# Residue replacements in a minibinder against a response regulatory domain

The target is a response regulatory domain-containing protein from unclassified Candidatus Omnitrophota.

Target sequence: MNTEHVVHHRKKRILAVDDDGLVRRSLEILLREAGYDPTVASNGQEALGFLVQRHFDLLITDIRMPGMDGLQVIQAVRQYCHEMKKQPIPEIVLTAYNDEQVRQSAIRLGVREFLLKPFKVDEFLKVLDRNLSR

Starting binder sequence: MTLDEARERALAIYREVLRDTDDAAEALYRFAVSIKDHNPPLFEFFRSNPEARELMERFHDAIEEELR

The predicted pose of the binder on its target:
Amino acid sequence: MNTEHVVHHRKKRILAVDDDGLVRRSLEILLREAGYDPTVASNGQEALGFLVQRHFDLLITDIRMPGMDGLQVIQAVRQYCHEMKKQPIPEIVLTAYNDEQVRQSAIRLGVREFLLKPFKVDEFLKVLDRNLSR
Amino acid sequence: MTLDEARERALAIYREVLRDTDDAAEALYRFAVSIKDHNPPLFEFFRSNPEARELMERFHDAIEEELR
């Protein structure tokens, strides 16, 4: 049990997208302290740039962002993986309670994992774990 | 919005965050999200004013010290 703080043989790589620098910094710290390998992107184009460079085990995206919103990010990532014949990447969408219409659009796209902001760390870690243990 | 008004609004959020969690990383995240998603005038003020950025960094430091 002395290695119970070591979650995996290889750290899971998480791509997180949020247009706010303070949110990105905070999320990066949170994910790293939880034992993951986060890469944070400020928009969908930057996220796709990272996706070209390395493999990711999970996509986390805020749903409301200027320009390319979270759904468009998800669609772009899915398209990239399809074109490159890569395994689909699990997705978590971060929502606020005022995002019902956008949330319904995500459900229609087949997004199955949502996390309401602000979240507690233990809830966040449970959602991450169930999406990364497969 | 003035710097004093922004300080008072951020202080209210800071107090709420510290009441709701004892983990520094969670607190930093909740503080940032509360401003971005729930306080648009404050969010815009912090983005557009250099003096406000220093104030934001002080709140981050205070959260880390309080919950360290």

All structures and binding effects described here are computed, not measured.

## P to E at position 41 and H to Y at position 60

Binder P41, in helix 3, makes no lasting contact with the target, while H60, in helix 4, rests against target L22. With both replaced, predicted binding is greatly improved, and this variant becomes the current lead.

E41 stays out of contact. Y60 reaches target L22, R25 and S26 and hydrogen bonds to S26, while binder D61 and E64 gain salt bridges to R25. The larger ring and its hydroxyl probably suit this partly polar helix face, although neither replacement is tested alone.

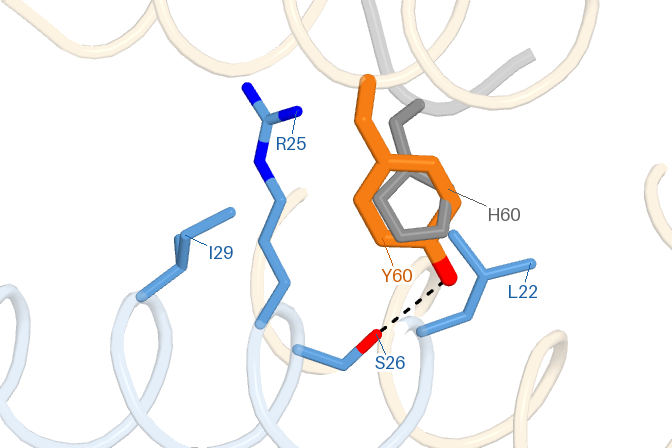
H to Y at position 60 near target L22, R25, S26 and I29, with the old binder laid onto the new pose (old side chain gray, new orange, target residues blue). Only one of the repeated predictions is pictured each time, with dashes for its possible hydrogen bonds; the text follows the consensus of the predictions, so the two can differ.

## D to T at position 20, R to M at position 30 and E to L at position 57

Binder D20 forms a backbone hydrogen bond with target K120. Binder R30 lies against target P118 and hydrogen bonds to the F119 backbone, and binder E57 pairs with target R25. The predicted effect is strongly negative, so the current lead stands.

T20 loses contact, M30 only grazes P118, and L57 merely brushes target L22 and R25. Giving up polar interactions for little packing is the likely cost, but it cannot be assigned to one position.

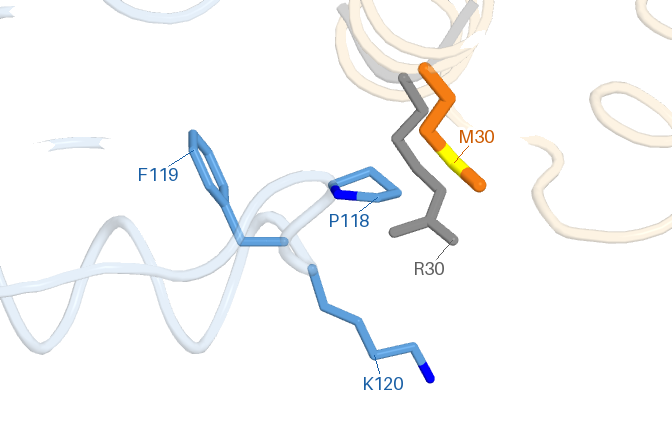
R to M at position 30, with target P118, F119 and K120.

## L to S at position 67

Near the end of helix 4, binder L67 leans on target E33. Its replacement is predicted to be very damaging and is dropped.

The short serine hardly reaches E33, and binder D23 now sits near that like charge. Leucine may provide useful packing while holding the acids apart.

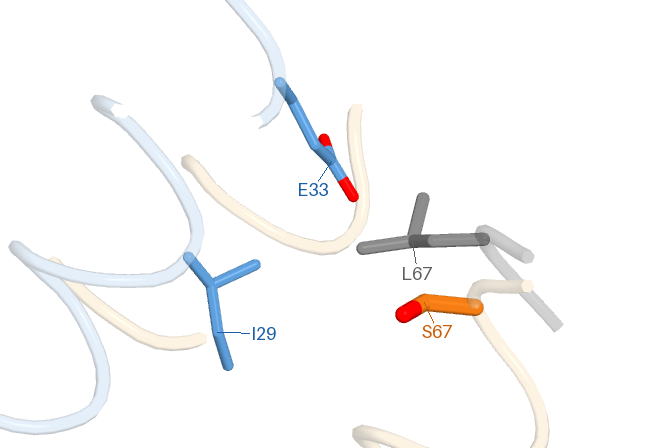
L to S at position 67, with target I29 and E33.

## V to W at position 33

Binder V33, in helix 2, has only marginal contact with target V23, K117 and P118. Tryptophan is predicted to be tolerated, with no clear gain, so valine stays.

W33 lies against K117. There appears to be room for a large ring here, but little reward for adding it.

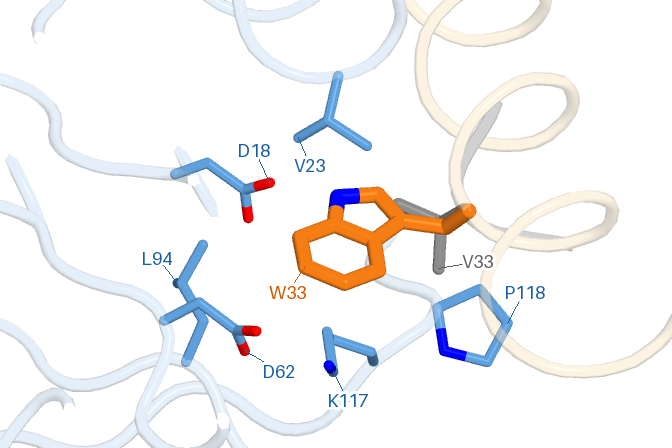
V to W at position 33, with target D18, V23, D62, L94, K117 and P118.

## A to F at position 32 and D to Q at position 37

In helix 2, binder A32 sits against target L22 and V23, and binder D37 skims target A96 and K117. This variant comes out far behind in the prediction and is set aside.

F32 retains only L22, and Q37 hydrogen bonds to the K117 backbone. Binder L28 and Y60 lose their hydrogen bonds to target S26. The bulky ring may shift the helices, though its effect is not isolated.

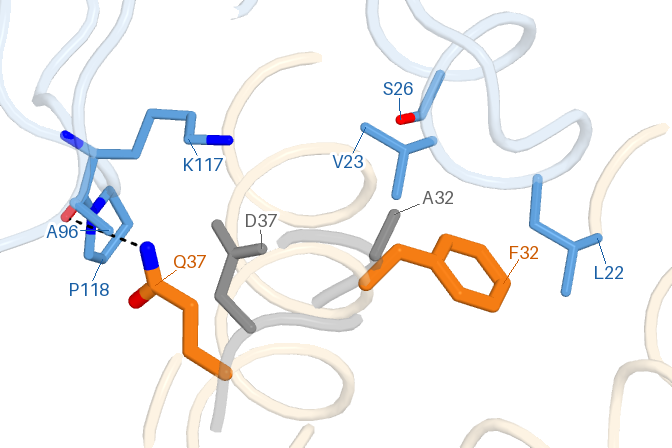
A to F at position 32 and D to Q at position 37, with target L22, V23, S26, A96, K117 and P118.

## A to S at position 25, F to V at position 43 and E to Q at position 64

Binder A25 contacts target L30, binder F43 covers target D20, and binder E64 touches target I29 while pairing with R25. Predicted binding is sharply reduced, and none of these replacements is kept.

S25 adds a hydrogen bond to target E33, but V43 loses contact, and Q64 gives up the salt bridge and scarcely meets I29. The combined losses plausibly outweigh the new bond.

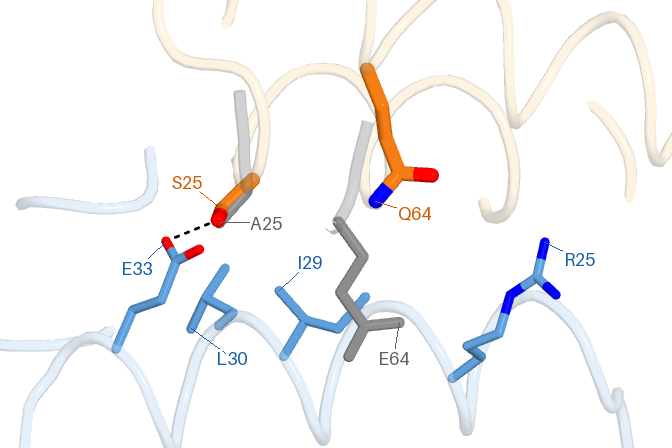
A to S at position 25 and E to Q at position 64, with target R25, I29, L30 and E33.

## I to V at position 35 and E to I at position 57

Binder I35 has no regular partner on the target, whereas binder E57 forms a salt bridge with target R25. The pair of replacements is predicted to be very harmful and is discarded.

Neither new residue holds a contact, and binder D20 and E26 lose their interactions with target K120. The missing salt bridge may matter, as may altered packing within the binder.

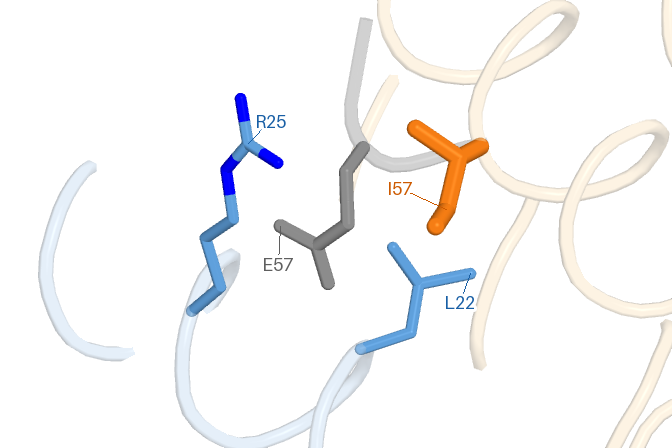
E to I at position 57, with target L22 and R25.

## R to H at position 30

Binder R30 rests on target P118 and hydrogen bonds to the F119 backbone. With histidine, predicted binding is essentially unchanged, and the current lead keeps arginine.

H30 preserves both interactions, suggesting that packing and a hydrogen bond donor matter more here than a full positive charge.

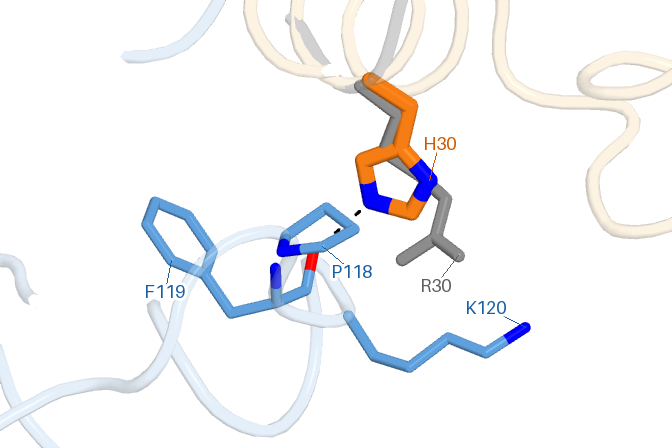
R to H at position 30, with target P118, F119 and K120.

## R to L at position 30, F to Y at position 43 and Y to W at position 60

Binder R30 engages target P118 and F119, and binder F43 meets target D20. Binder Y60 spans target L22, R25 and S26. The variant falls well behind in the prediction and is not adopted.

Y43 gains a hydrogen bond to target D20, but L30 only brushes P118 and F119, and W60 loses S26. The hydrogen bonds forfeited at positions 30 and 60 are possible causes.

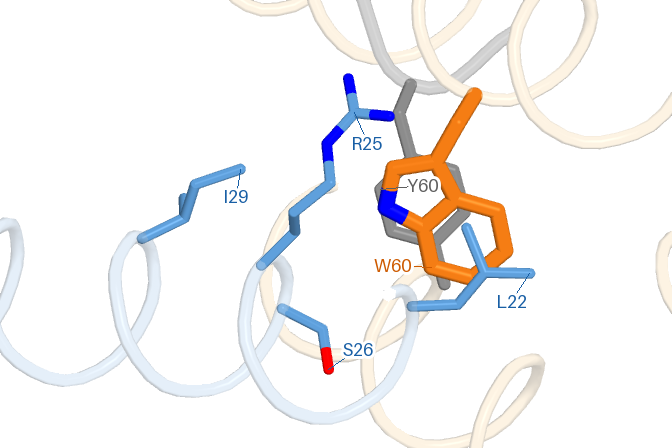
Y to W at position 60, with target L22, R25, S26 and I29.

## E to F at position 57

The carboxylate of binder E57, in helix 4, pairs with target R25. Phenylalanine has a strongly negative predicted effect, so glutamate remains.

No reliable binding pose emerges, leaving the new contacts unknown. Removing the charge partner of R25 without offering another polar group may be responsible.

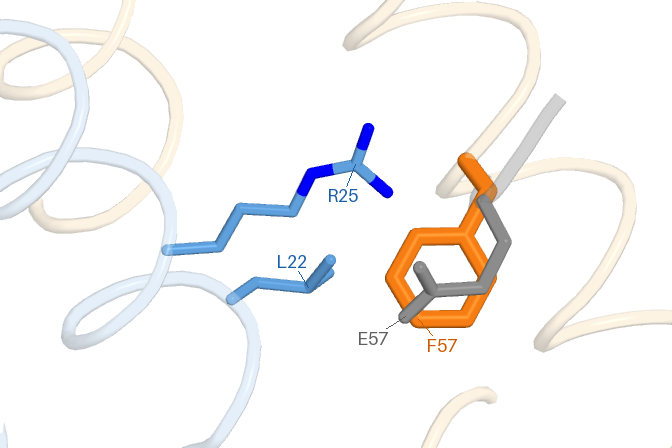
E to F at position 57, with the variant laid onto the earlier design's pose beside target L22 and R25.

## D to E at position 37, F to Y at position 46 and E to Y at position 57

Binder D37 lightly touches target A96 and K117, binder F46 makes no persistent contact, and binder E57 pairs with target R25. Together, the replacements are predicted to be advantageous, and this variant becomes the current lead.

The longer E37 forms a salt bridge with K117. Y57 lies across target G21, L22 and R25, while Y46 has no stable contact. These gains seem to outweigh the lost E57 salt bridge and hydrogen bonds to target S26. The contrast with phenylalanine at position 57 could reflect the hydroxyl or the accompanying replacements.

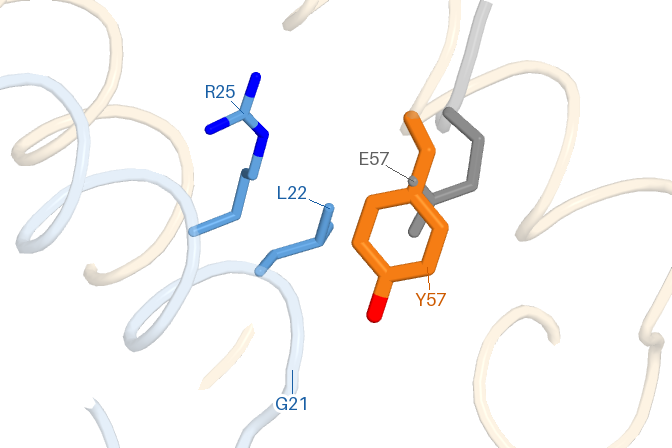
E to Y at position 57, with target G21, L22 and R25.

## R to K at position 47

Binder R47, in helix 3, has no consistent target contact in the current lead. Lysine is predicted to be harmless but no better, and is not carried forward.

K47 also stays clear of the target and keeps the positive charge, which probably explains the similar result.

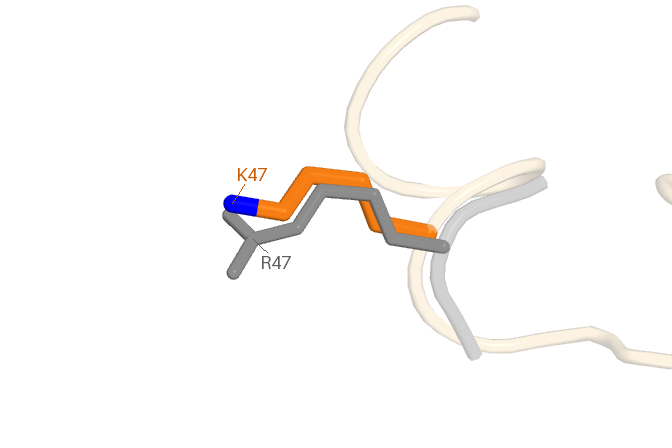
R to K at position 47, with no target residue close enough to be drawn.

## E to D at position 64

Binder E64 now forms salt bridges with target R25 and R32 and touches I29. Shortening it leaves predicted binding about the same, and the current lead is retained.

D64 loses these contacts, while binder Q- and Y-rich surroundings aside, binder L28 regains its backbone hydrogen bond to target S26 and binder Y29 reaches target L30. Those gains may compensate, or the exposed salt bridges may contribute little.

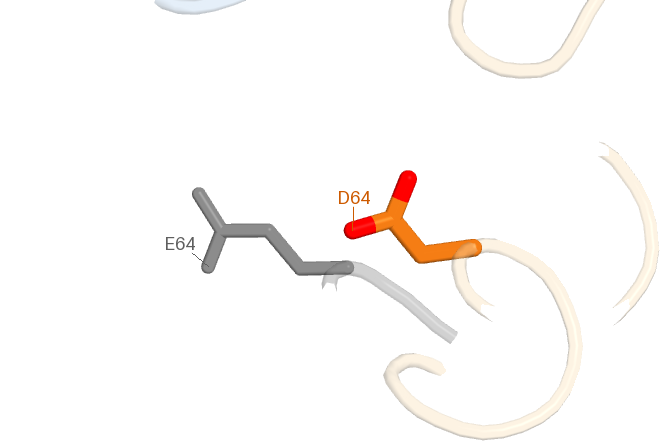
E to D at position 64, with the old binder laid onto the new pose and no target residue close enough to be drawn.

## K to Y at position 36

From helix 2, binder K36 forms salt bridges with target D18, D19 and D62 and lies against target D20. Tyrosine is predicted to be severely damaging and is not kept.

The variant yields no dependable pose. A neutral ring presumably cannot stand in for a positive charge among clustered aspartates.

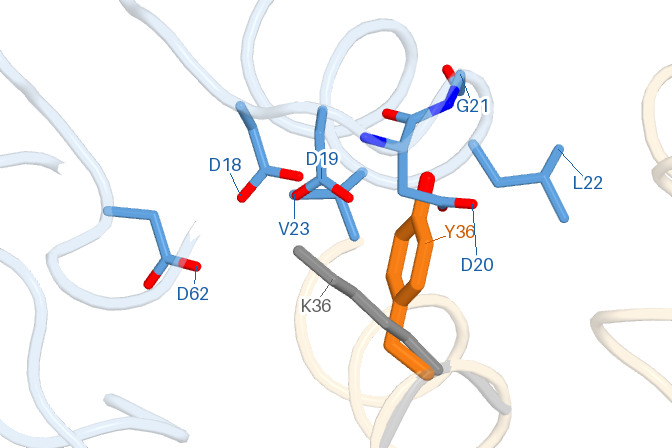
K to Y at position 36, with the variant laid onto the earlier design's pose beside target D18, D19, D20, G21, L22, V23 and D62.

## K to I at position 36 and Y to D at position 60

Binder K36 occupies the target's aspartate cluster, and binder Y60 covers target L22, R25, S26 and I29. Predicted binding is greatly reduced, leaving the current lead in place.

The binder cannot be placed with confidence. Isoleucine cannot balance the acids and aspartate lacks tyrosine's broad surface, so either replacement could contribute.

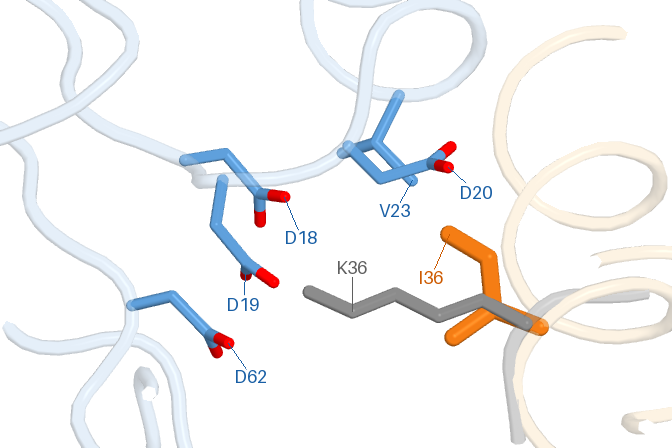
K to I at position 36, with the variant laid onto the earlier design's pose beside target D18, D19, D20, V23 and D62.

## E to S at position 26, A to L at position 32 and K to F at position 36

Along helix 2, binder E26 contacts target K120 and hydrogen bonds to the V121 backbone. Binder A32 meets target L22 and V23, and binder K36 pairs with the aspartates. This combination comes out far behind in the prediction and is dropped.

Again, no credible pose results. Losing the lysine could be enough, so little can be inferred about the other positions.

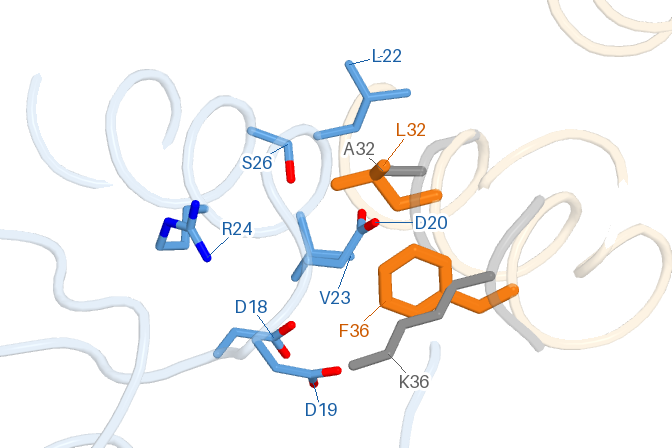
K to F at position 36 and A to L at position 32, with the variant laid onto the earlier design's pose beside target D18, D19, D20, L22, V23, R24 and S26.

## R to N at position 30 and Y to I at position 57

Binder R30 now lies against target P118, near the like charge of K120, and binder Y57 covers target G21, L22 and R25. The predicted effect is negative, and both residues stay as they are.

N30 only grazes target P118 and F119, and I57 hardly reaches R25. Both smaller side chains cover less of the target, which probably outweighs removing the charge repulsion.

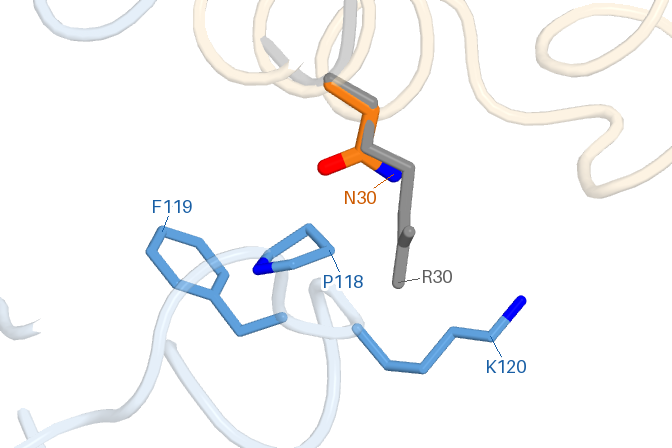
R to N at position 30, with target P118, F119 and K120.

## K to P at position 36

Binder K36 bridges target D18, D19 and D62. Proline is predicted to be highly harmful, so lysine is retained.

P36 makes no lasting contact, and binder D20 and E26 lose their hold on target K120. Besides removing the charge, proline may distort helix 2.

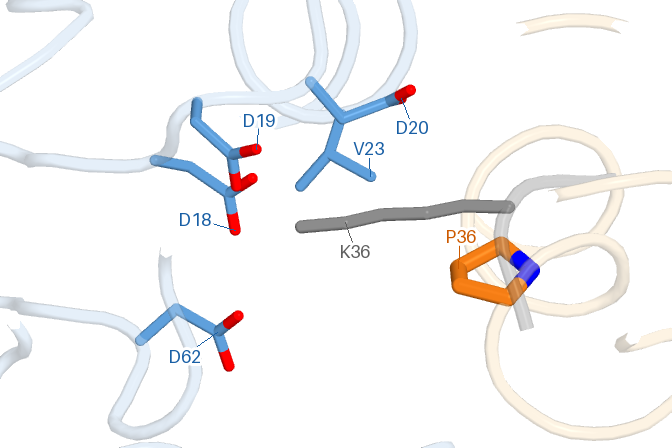
K to P at position 36, with target D18, D19, D20, V23 and D62.

## L to Q at position 28

Binder L28, in helix 2, only skims target S26 and I29. Glutamine is predicted to be helpful, and this variant becomes the current lead.

Binder Q28 and Y29 both form backbone hydrogen bonds with S26, and Y29 gains contact with target L30, although binder D20 and E26 lose target K120. Because the new bonds involve backbone atoms, the benefit may come from a subtle reseating of the helix.

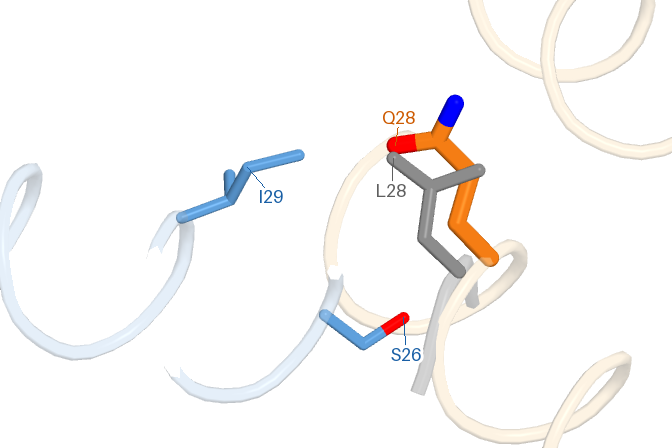
L to Q at position 28, with target S26 and I29.

## The final design

The glutamine variant is the best overall, with a confidently modelled interface and predicted binding greatly improved over the start. It carries Q28, E37, E41, Y46, Y57 and Y60.

Final binder sequence: MTLDEARERALAIYREVLRDTDDAAEAQYRFAVSIKEHNPELFEFYRSNPEARELMYRFYDAIEEELR

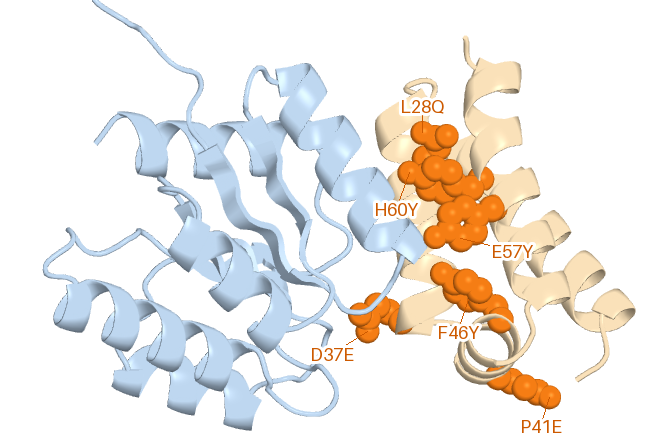
The final complex, with the target pale blue, the binder pale orange and side chains that differ from the start as orange spheres.

## What the predictions favor

The clearest preference is for lysine at binder position 36, facing target D18, D19 and D62. Every variant lacking it falls far behind. Nearby, binder E37 offers a complementary charge to target K117.

Along the target helix from L22 to E33, the predictions favor binder tyrosines at 57 and 60, both introduced alongside other replacements, together with glutamine at 28 and leucine rather than serine at 67. Binder Y29 and A32 supply close packing, and binder D61 pairs with target R25. Against target P118, arginine and histidine serve about equally at binder position 30, while positions 33, 47 and 64 tolerate the single replacements tried.

The predictions argue against removing the charge at 36 and against purely hydrophobic residues at 57. Bulky side chains at 32, and methionine, leucine or asparagine at 30, also warrant caution, although they appear only in combination with other replacements.